# Fitting an antibody Fv to the mixed surface of gacY

This site on gacY, a Rho GTPase-activating protein from Dictyostelium discoideum, poses an awkward chemical problem. Exposed hydrophobic side chains lie alongside arginines, lysines and small polar groups, so a binder has to cover greasy surface without stranding charges or hydrogen-bonding groups away from water.

Every structure here was predicted, and every binding outcome was inferred from those models rather than measured.

Target sequence: APLEDVINRPDNPGEIPVLFEKGIAYLSRRGLQVEGLFRLSGANSQIKSLRQGFDQGEDVDLEDVEDVHTVAGLLKLYLRELPSPLFPFDLYSSFIEISKGEQTKPQKVESLKLLLSLLPPANKALSKHLFKFLGKVIENSSVNKMNSVNLSIVFAPNLLKDKEGNVMDAVADAQFVNQVVQLILDNINILF

Starting Fv: VH: QVQLVQSGAEVKKPGSSVKVSCKASGYIFSKYAMNWVRQAPGQGLEWIGYIYPIVGEANYNAKFQGRVTITVDKSTTTAYMELSSLRSEDTAVYFCARGPTWRTWSGPFDYWGQGTTVTVSS VL: DIQMTQSPSSLSASVGDRVTITCKASQDILQYVAWYQQKPGKAPKFLIYAASSRQSGVPDRFSGSGSGTDFTLTISSLQPEDFATYFCQQYDRYPYTFGQGTKLEIK

Predicted starting complex, target first:
């Protein structure tokens, strides 16, 4: 379901999907010191079952989930399966041009700030919550081994993609997609 | 066309190490998991571990943790599996096998190398 | 670890026969099962994923079914080239594990 439809459901009281709210809360308590967070995978069957529970409006309790990687996988799966990516198709080329450009990093950060302000309200809210959490993951990278480079590689394909999906274009853009996400991760306090 | 070409057969003594190579071609090496699987004579298949070259860190079956190292060389599109402290029960054919893209994270092995026979005998 | 138990361990059949091989997982793995064919001296060949989805190029006489813990591979009309060993594999969670194999022989 589209992001704005999910946040408007009666069983979704906050500004982000309850799946994400509960997942971030779980990982904040139990995941920050776990090696390979977001890089490693939990059980596919468990992730799918949790996803279906949230999709059907069930009151899913994540506290019973023993494997931290299952909850991390749930968040990644949700982002990957959005009908329109968190960073929408019509902004894809704008994000890529920032990383390709010859501007200074401070200038690129100012361009990113403007670009992020153009996100639809639901996308903006979810982006803020996600990236503030990823900032905490990076703060713990000496233990969890997930720095901004690693997280950008993991999250970039889940956050933005070309609507056409051409394989050759995706190869050519891959480094710039990773780079723009890394730039966001390196500047969370300024951008959110 | 996807190809995985492995190094030749090895005969090793107990206690030594073996390093098997797997040269990949015909696809974007960095984006797909490379798995290692072994098969003892007349026996089933046993998963050893994997690596996503784009990340560069491997994950291992606990049975082999501490004895196995899986690495990649992106410049030559080659994966390596090194098994140390060899025992006679490590005698097997060792396969590399391509897993899913790292966007998918989990999936079956769609292309396999021809296998490398490792014989451990005194 | 998830144990995958195949049955039978071996099977004799004639060309044209319908053959069913079963695979049982020790825990619920939904549909995260693959099937492979392996001929002597060769690497496994990928046939089925997601319990029932046929890989491109695999003849339609091969079909898979099942969900949860019980899975089957069916060959609807055996051909001479189908005599091989068949393996199921779960890819629900690490470590990935395989069944012990079912050897399909000419009667």
């Amino acid at each position: 379901a589209p992001l704005e439809d999910v946040i408007n459901r009666p069983d979704n009281p906050g500004e982000i999907p309850v799946l994400f709210e509960k997942g971030i809360a779980y990982l904040s308590r139990r995941g920050l010191q776990v090696e390979g967070l977001f890089r490693l995978s939990g059980a596919n069957s468990q992730i799918k079952s949790l996803r279906q529970g949230f999709d059907q409006g069930e009151d899913v309790d994540l506290e019973d989930v023993e494997d931290v990687h299952t909850v991390a996988g749930l968040l990644k799966l949700y982002l990957r399966e959005l009908p329109s990516p968190l960073f929408p198709f019509d902004l894809y080329s704008s994000f890529i041009e920032i990383s390709k450009g010859e501007q200074t990093k401070p200038q690129k950060v100012e361009s990113l700030k403007l670009l992020l302000s153009l996100l639809p309200p639901a996308n903006k809210a979810l982006s803020k919550h996600l990236f503030k959490f990823l900032g905490k993951v990076i703060e713990n990278s000496s233990v969890n081994k997930m720095n901004s480079v690693n997280l950008s590689i993991v999250f970039a394909p889940n956050l933005l993609k070309d609507k056409e999906g051409n394989v050759m274009d995706a190869v050519a853009d891959a480094q710039f997609v990773n780079q723009v996400v890394q730039l966001i991760l390196d500047n969370i306090n300024i951008l959110f | 066309q996807v190809q995985l070409v492995q190094s030749g057969a090895e005969v090793k003594k107990p206690g030594s190490s073996v390093k098997v190579s797997c040269k990949a071609s015909g696809y974007i090496f960095s984006k797909y998991a490379m798995n290692w699987v072994r098969q003892a004579p007349g026996q089933g298949l046993e998963w050893i571990g994997y690596i996503y070259p784009i990340v560069g860190e491997a994950n291992y079956n606990a049975k082999f943790q501490g004895r196995v190292t899986i690495t990649v060389d992106k410049s030559t599109t080659t994966a390596y599996m090194e098994l140390s402290s060899l025992r006679s029960e490590d005698t097997a054919v060792y396969f590399c096998a391509r897993g899913p893209t790292w966007r998918t994270w989990s999936g079956p092995f769609d292309y396999w190398g021809q296998g490398t026979t490792v014989t451990v005998s005194s | 670890d998830i144990q995958m138990t195949q049955s039978p361990s071996s099977l004799s059949a004639s060309v044209g026969d319908r053959v069913t091989i079963t695979c049982k997982a020790s825990q619920d793995i939904l549909q995260y099962v693959a099937w492979y064919q392996q001929k002597p001296g060769k690497a496994p060949k990928f046939l089925i994923y997601a319990a029932s989805s046929r890989q491109s190029g695999v003849p339609d006489r091969f079909s898979g079914s099942g969900s949860g813990t019980d899975f089957t591979l069916t060959i609807s009309s055996l051909q001479p080239e189908d005599f091989a060993t068949y393996f199921c594999q779960q890819y629900d969670r690490y470590p990935y594990t395989f069944g012990q194999g079912t050897k399909l022989e000419i009667k």

H: and L: mark the binder's heavy and light chains, and residues without a prefix belong to the target. Numbering runs sequentially along each chain.

In the starting model, CDR-H2 met R39 and I153, while CDR-H3 stretched from I153, V154 and P157 across to K76, L77 and R80. CDR-H1 touched V171, and the light chain gathered around N44 and S45. Each trial was compared with the reference, meaning the best design up to that point.

## Trial 1: H:E57->Q and H:W105->N

With H:E57->Q and H:W105->N, the predicted association with the target deteriorated. H:E57 had formed a salt bridge with R39, and H:W105 had rested against K76, L77 and R80. The variant could not be placed reliably on the target. Glutamine lacks the charge and asparagine lacks the broad ring, so either loss could have mattered. The starting design remained the reference.

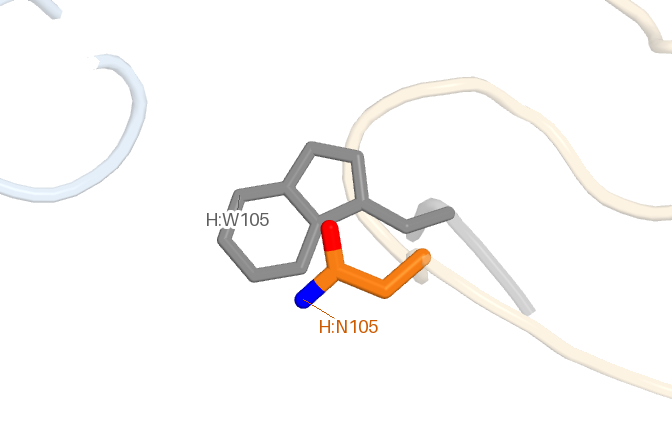
H:W105->N is shown with the old binder laid onto the new pose, the old side chain gray and the new one orange; target residues, blue in the close-ups, are too distant to appear here. Throughout, dashed lines are the polar contacts of just the one model drawn; a bond that most other predictions lack is treated as absent in the text.

## Trial 2: H:V55->F and H:R103->D

When H:V55->F and H:R103->D were introduced, predicted binding improved. In CDR-H2, valine had only grazed R39 and I153, whereas phenylalanine lay against R39, N150, I153 and V154. In CDR-H3, aspartate kept the backbone hydrogen bond to R80. It gave up arginine's packing there and a hydrogen bond to the P157 backbone, but also removed a positive charge from beside K161.

Fuller packing and less repulsion were both plausible reasons, though this trial could not separate them. Both replacements were carried forward.

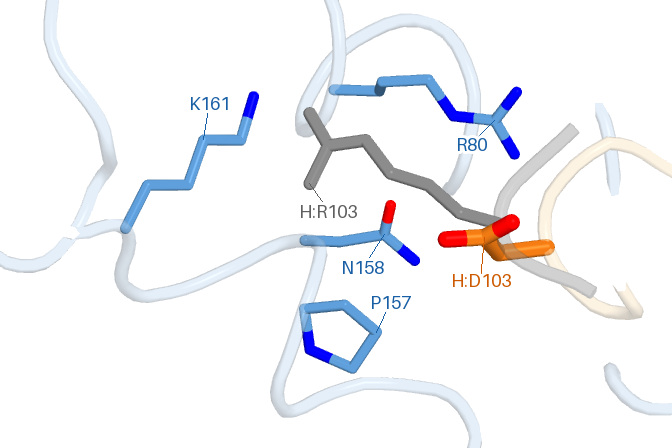
H:R103->D is shown with target residues R80, P157, N158 and K161.

## Trial 3: H:F55->H and H:D103->R

In terms of predicted binding, H:F55->H with H:D103->R was a large step backward from the reference. No dependable pose emerged, so the new contacts could not be read. Histidine put a smaller, more polar ring where phenylalanine had covered I153 and V154, and arginine may have revived the repulsion from K161. Neither was kept.

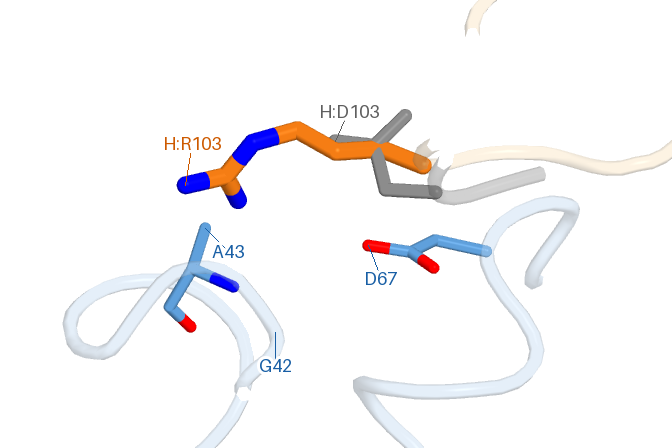
H:D103->R is shown with target G42, A43 and D67, the old binder overlaid on the new pose.

## Trial 4: L:L30->M

Honestly, the L:L30->M mutant looked like a wash in the predictions. At this CDR-L1 position, methionine leaned on S45 and K48 just as leucine had. Trading one nonpolar side chain for another apparently offered these polar neighbours nothing new. A few contacts shifted elsewhere, and the reference kept leucine.

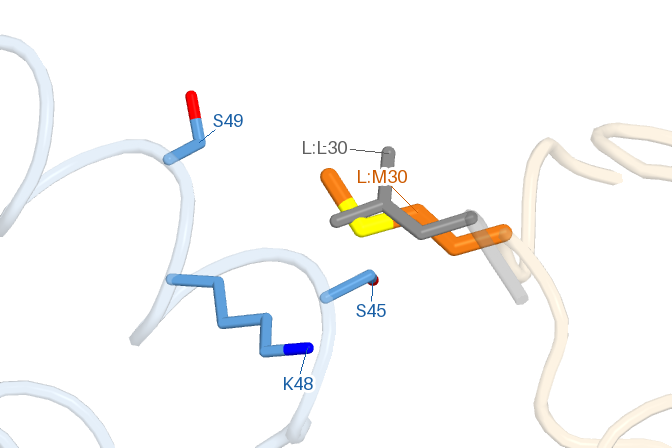
L:L30->M is shown beside target S45, K48 and S49.

## Trial 5: H:I54->V

With H:I54->V, the modelled association seemed to deteriorate. Both side chains touched I153 from CDR-H2, but valine is one carbon smaller. Nearby, H:W102 exchanged its packing against I153 for a hydrogen bond to that residue's backbone, and H:E57 stopped leaning on R39. Thinner coverage of I153 was a reasonable guess at the cause, although the contacts did not settle it. Isoleucine stayed.

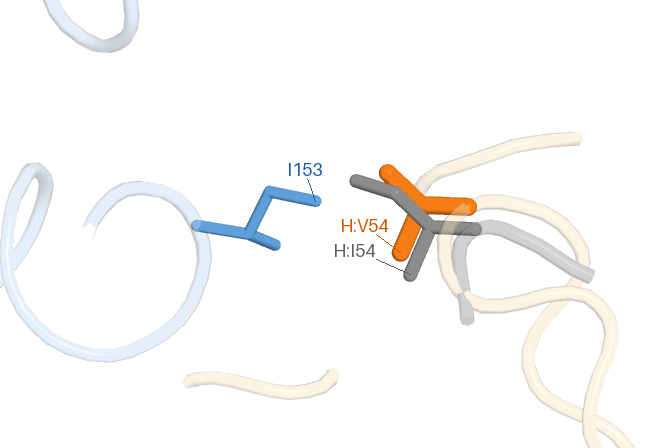
H:I54->V is shown next to target I153.

## Trial 6: H:D103->R and L:Y32->H

When H:D103->R and L:Y32->H went in together, computed binding weakened sharply. H:D103 had made a backbone hydrogen bond to R80, and L:Y32 had covered N44 and S45. The variant had no trustworthy placement. Arginine near K161 was again a suspect, but the starting design had accommodated it, and the smaller ring in CDR-L1 could also have contributed. The reference was unchanged.

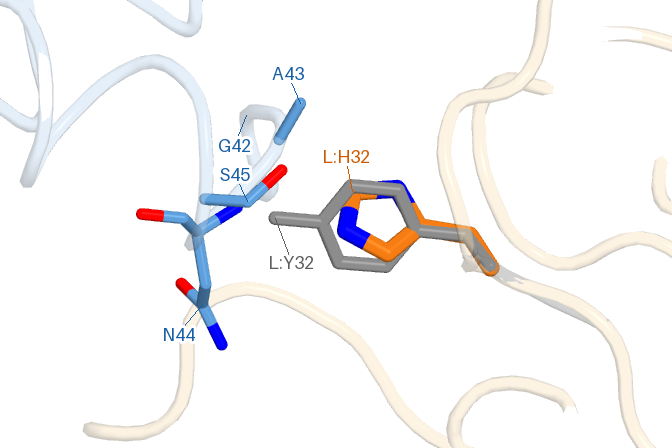
L:Y32->H is shown with target G42, A43, N44 and S45, the old binder superimposed on the new pose.

## Trial 7: L:L30->Q

In terms of predicted binding, L:L30->Q was an improvement over the reference. Leucine had simply rested on S45 and K48. Glutamine let go of K48, stayed against S45, and formed hydrogen bonds to the S45 backbone and to S49. An amide can both donate and accept hydrogen bonds, which probably suited this serine-bearing helix better than leucine or methionine did.

Elsewhere, H:N59 reached L40, H:W105 settled against R80, and L:D92 added a backbone hydrogen bond to N44. This variant became the reference.

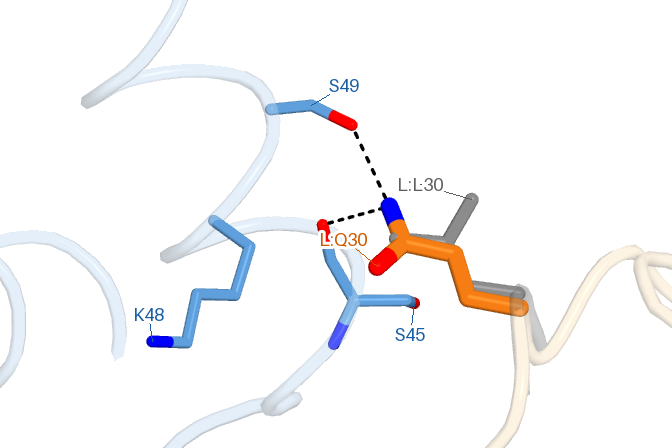
L:L30->Q is shown with target S45, K48 and S49.

## Trial 8: H:W102->L and H:W105->G

Honestly, the mutant carrying H:W102->L and H:W105->G looked like a step backward in the models. H:W102 had spread over I153, V154 and P157, while leucine only brushed I153. H:W105 had covered K76, L77 and R80 and bonded to S41 through its backbone, while glycine held no lasting contact.

A salt bridge between H:E57 and R39 returned but did not compensate. Lost aromatic surface in CDR-H3 was the likely cost, with each position's share unknown. Both tryptophans were retained.

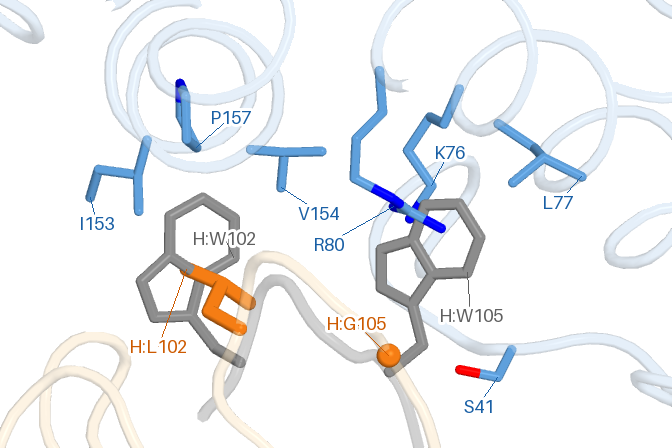
H:W105->G and H:W102->L are shown with target S41, K76, L77, R80, I153, V154 and P157.

## Trial 9: H:F55->S

With H:F55->S, the predicted association deteriorated severely. Phenylalanine had bridged R39 and the helix carrying N150, I153 and V154, and the serine variant found no convincing pose. A short hydroxyl side chain presumably could not fill that space. Because this replacement came alone, it showed directly how much the modelled complex depended on H:F55, which stayed.

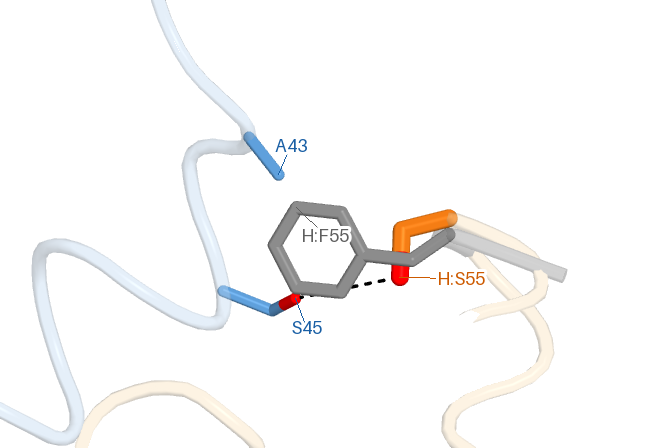
H:F55->S is shown with target A43 and S45, the old binder laid over the new pose.

## Trial 10: H:K31->W and L:Q30->N

Once H:K31->W and L:Q30->N were introduced, binding was predicted to improve. Lysine in CDR-H1 had made no persistent contact, whereas tryptophan joined H:I28 on the hydrophobic V171. The shorter asparagine still touched S45 but lost both of glutamine's hydrogen bonds.

New packing may have outweighed those losses, but neither replacement was tried alone. Both entered the reference.

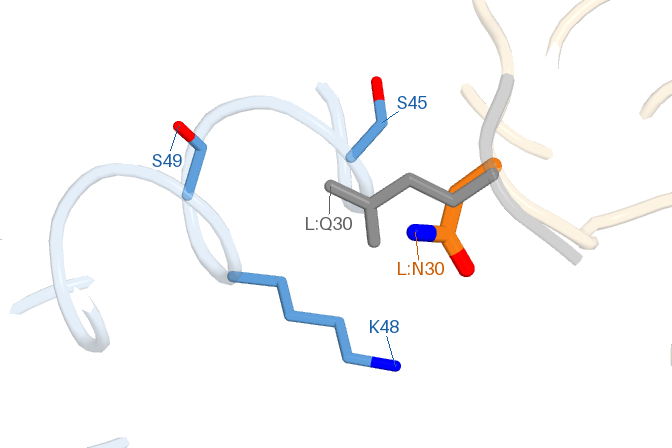
L:Q30->N is shown near target S45, K48 and S49.

## Trial 11: H:W102->Y

In terms of computed binding, H:W102->Y was neither a gain nor a loss. Tyrosine preserved the packing against I153 without tryptophan's hydrogen bond to its backbone. That suggested aromatic coverage counted for more here than this particular bond. The reference kept tryptophan.

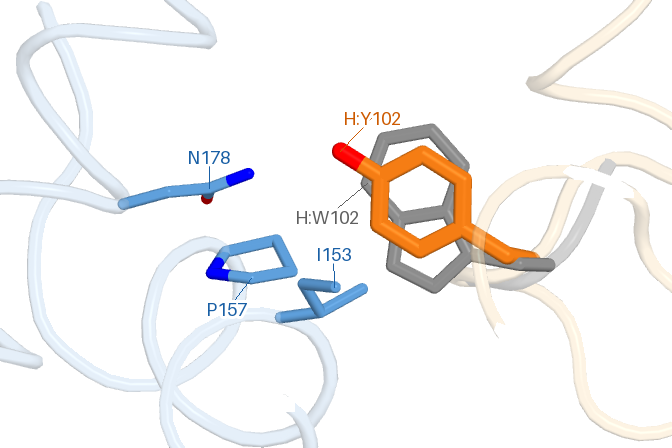
H:W102->Y is shown with target I153, P157 and N178.

## Trial 12: H:W31->P

Frankly, the H:W31->P mutant looked like a big step backward in predicted binding. Tryptophan's contact with V171 vanished, proline made no stable substitute, and H:F55 came away from N150. Lysine had also lacked a steady contact here, so proline may have carried an extra cost by constraining the CDR-H1 backbone. It was not adopted.

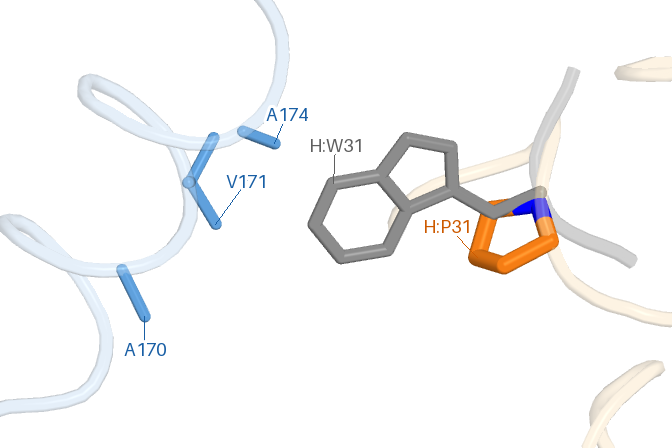
H:W31->P is shown with target A170, V171 and A174.

## Trial 13: H:I54->M and L:D92->M

With H:I54->M and L:D92->M, the modelled association fell off steeply, and the binder's position became uncertain. H:I54 had touched I153, while L:D92 in CDR-L3 had held N44 and S45 through a web of hydrogen bonds. Methionine cannot reproduce a carboxylate's bonding, which made L:D92->M the more obvious suspect. Still, H:I54 had already proved sensitive to a small change. Neither replacement was kept.

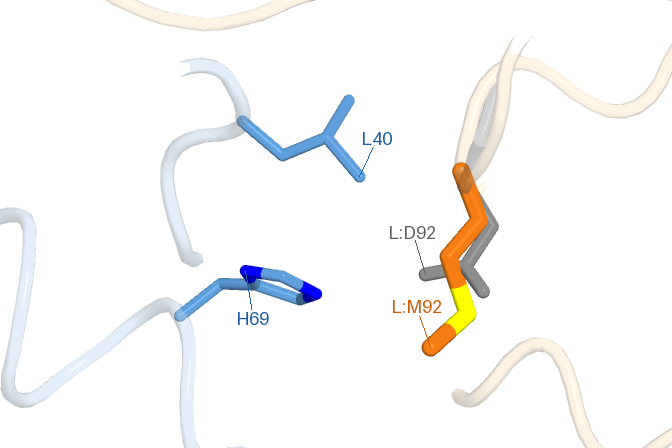
L:D92->M is shown with target L40 and H69, the old binder overlaid on the new pose.

## Trial 14: H:F55->Y

When H:F55->Y was introduced, predicted binding stayed about the same. Tyrosine met R39, N150, I153 and V154 just as phenylalanine had. The shared six-membered ring seemed to do the work, with the hydroxyl tolerated but unrewarded. Phenylalanine remained.

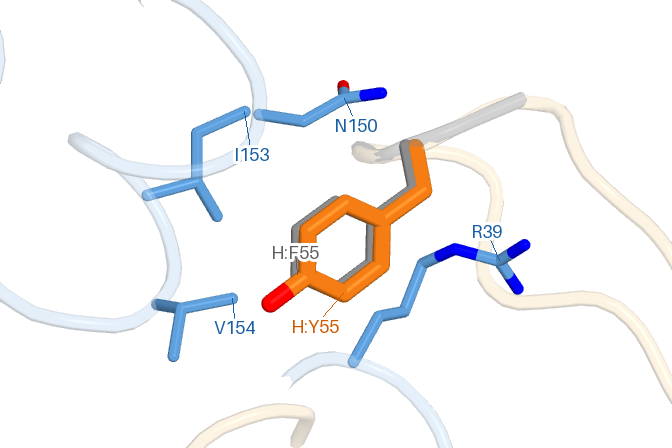
H:F55->Y is shown with target R39, N150, I153 and V154.

## What this target wants from a binder

The best design was the one from trial 10, with far better predicted binding than the start. Its net replacements were H:K31->W, H:V55->F, H:R103->D and L:L30->N.

Final Fv: VH: QVQLVQSGAEVKKPGSSVKVSCKASGYIFSWYAMNWVRQAPGQGLEWIGYIYPIFGEANYNAKFQGRVTITVDKSTTTAYMELSSLRSEDTAVYFCARGPTWDTWSGPFDYWGQGTTVTVSS VL: DIQMTQSPSSLSASVGDRVTITCKASQDINQYVAWYQQKPGKAPKFLIYAASSRQSGVPDRFSGSGSGTDFTLTISSLQPEDFATYFCQQYDRYPYTFGQGTKLEIK

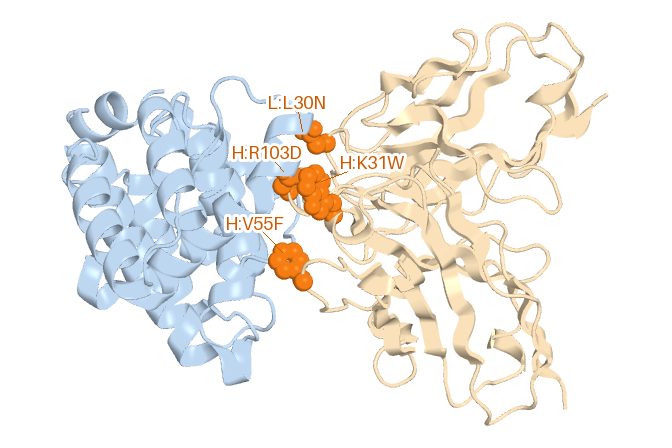
The whole final complex is shown with the target pale blue, the binder pale orange, and side chains that differ from the start as orange spheres.

On the heavy chain, the predictions favored broad hydrophobic coverage. That meant phenylalanine or tyrosine at H:55 between R39 and V154, with isoleucine at H:54 and tryptophan or tyrosine at H:102 against I153. Tryptophan was favored at H:31 on V171 and at H:105 across K76, L77 and R80. Designs with aspartate at H:103, near R80 and K161, outranked their arginine counterparts, although the evidence at both H:103 and H:105 came only from paired replacements.

On the light chain, the predictions favored polar partners around N44 and S45. Glutamine beat leucine at L:30, and asparagine served in the best design without being tested separately. That design also retained L:D92 for hydrogen bonding and L:Y32 for packing.

The models argued against shrinking H:I54, putting a small polar residue at H:55, placing proline at H:31, or stripping both tryptophans at H:102 and H:105. More tentatively, they discouraged positive charge beside K161 and a nonpolar side chain at L:92.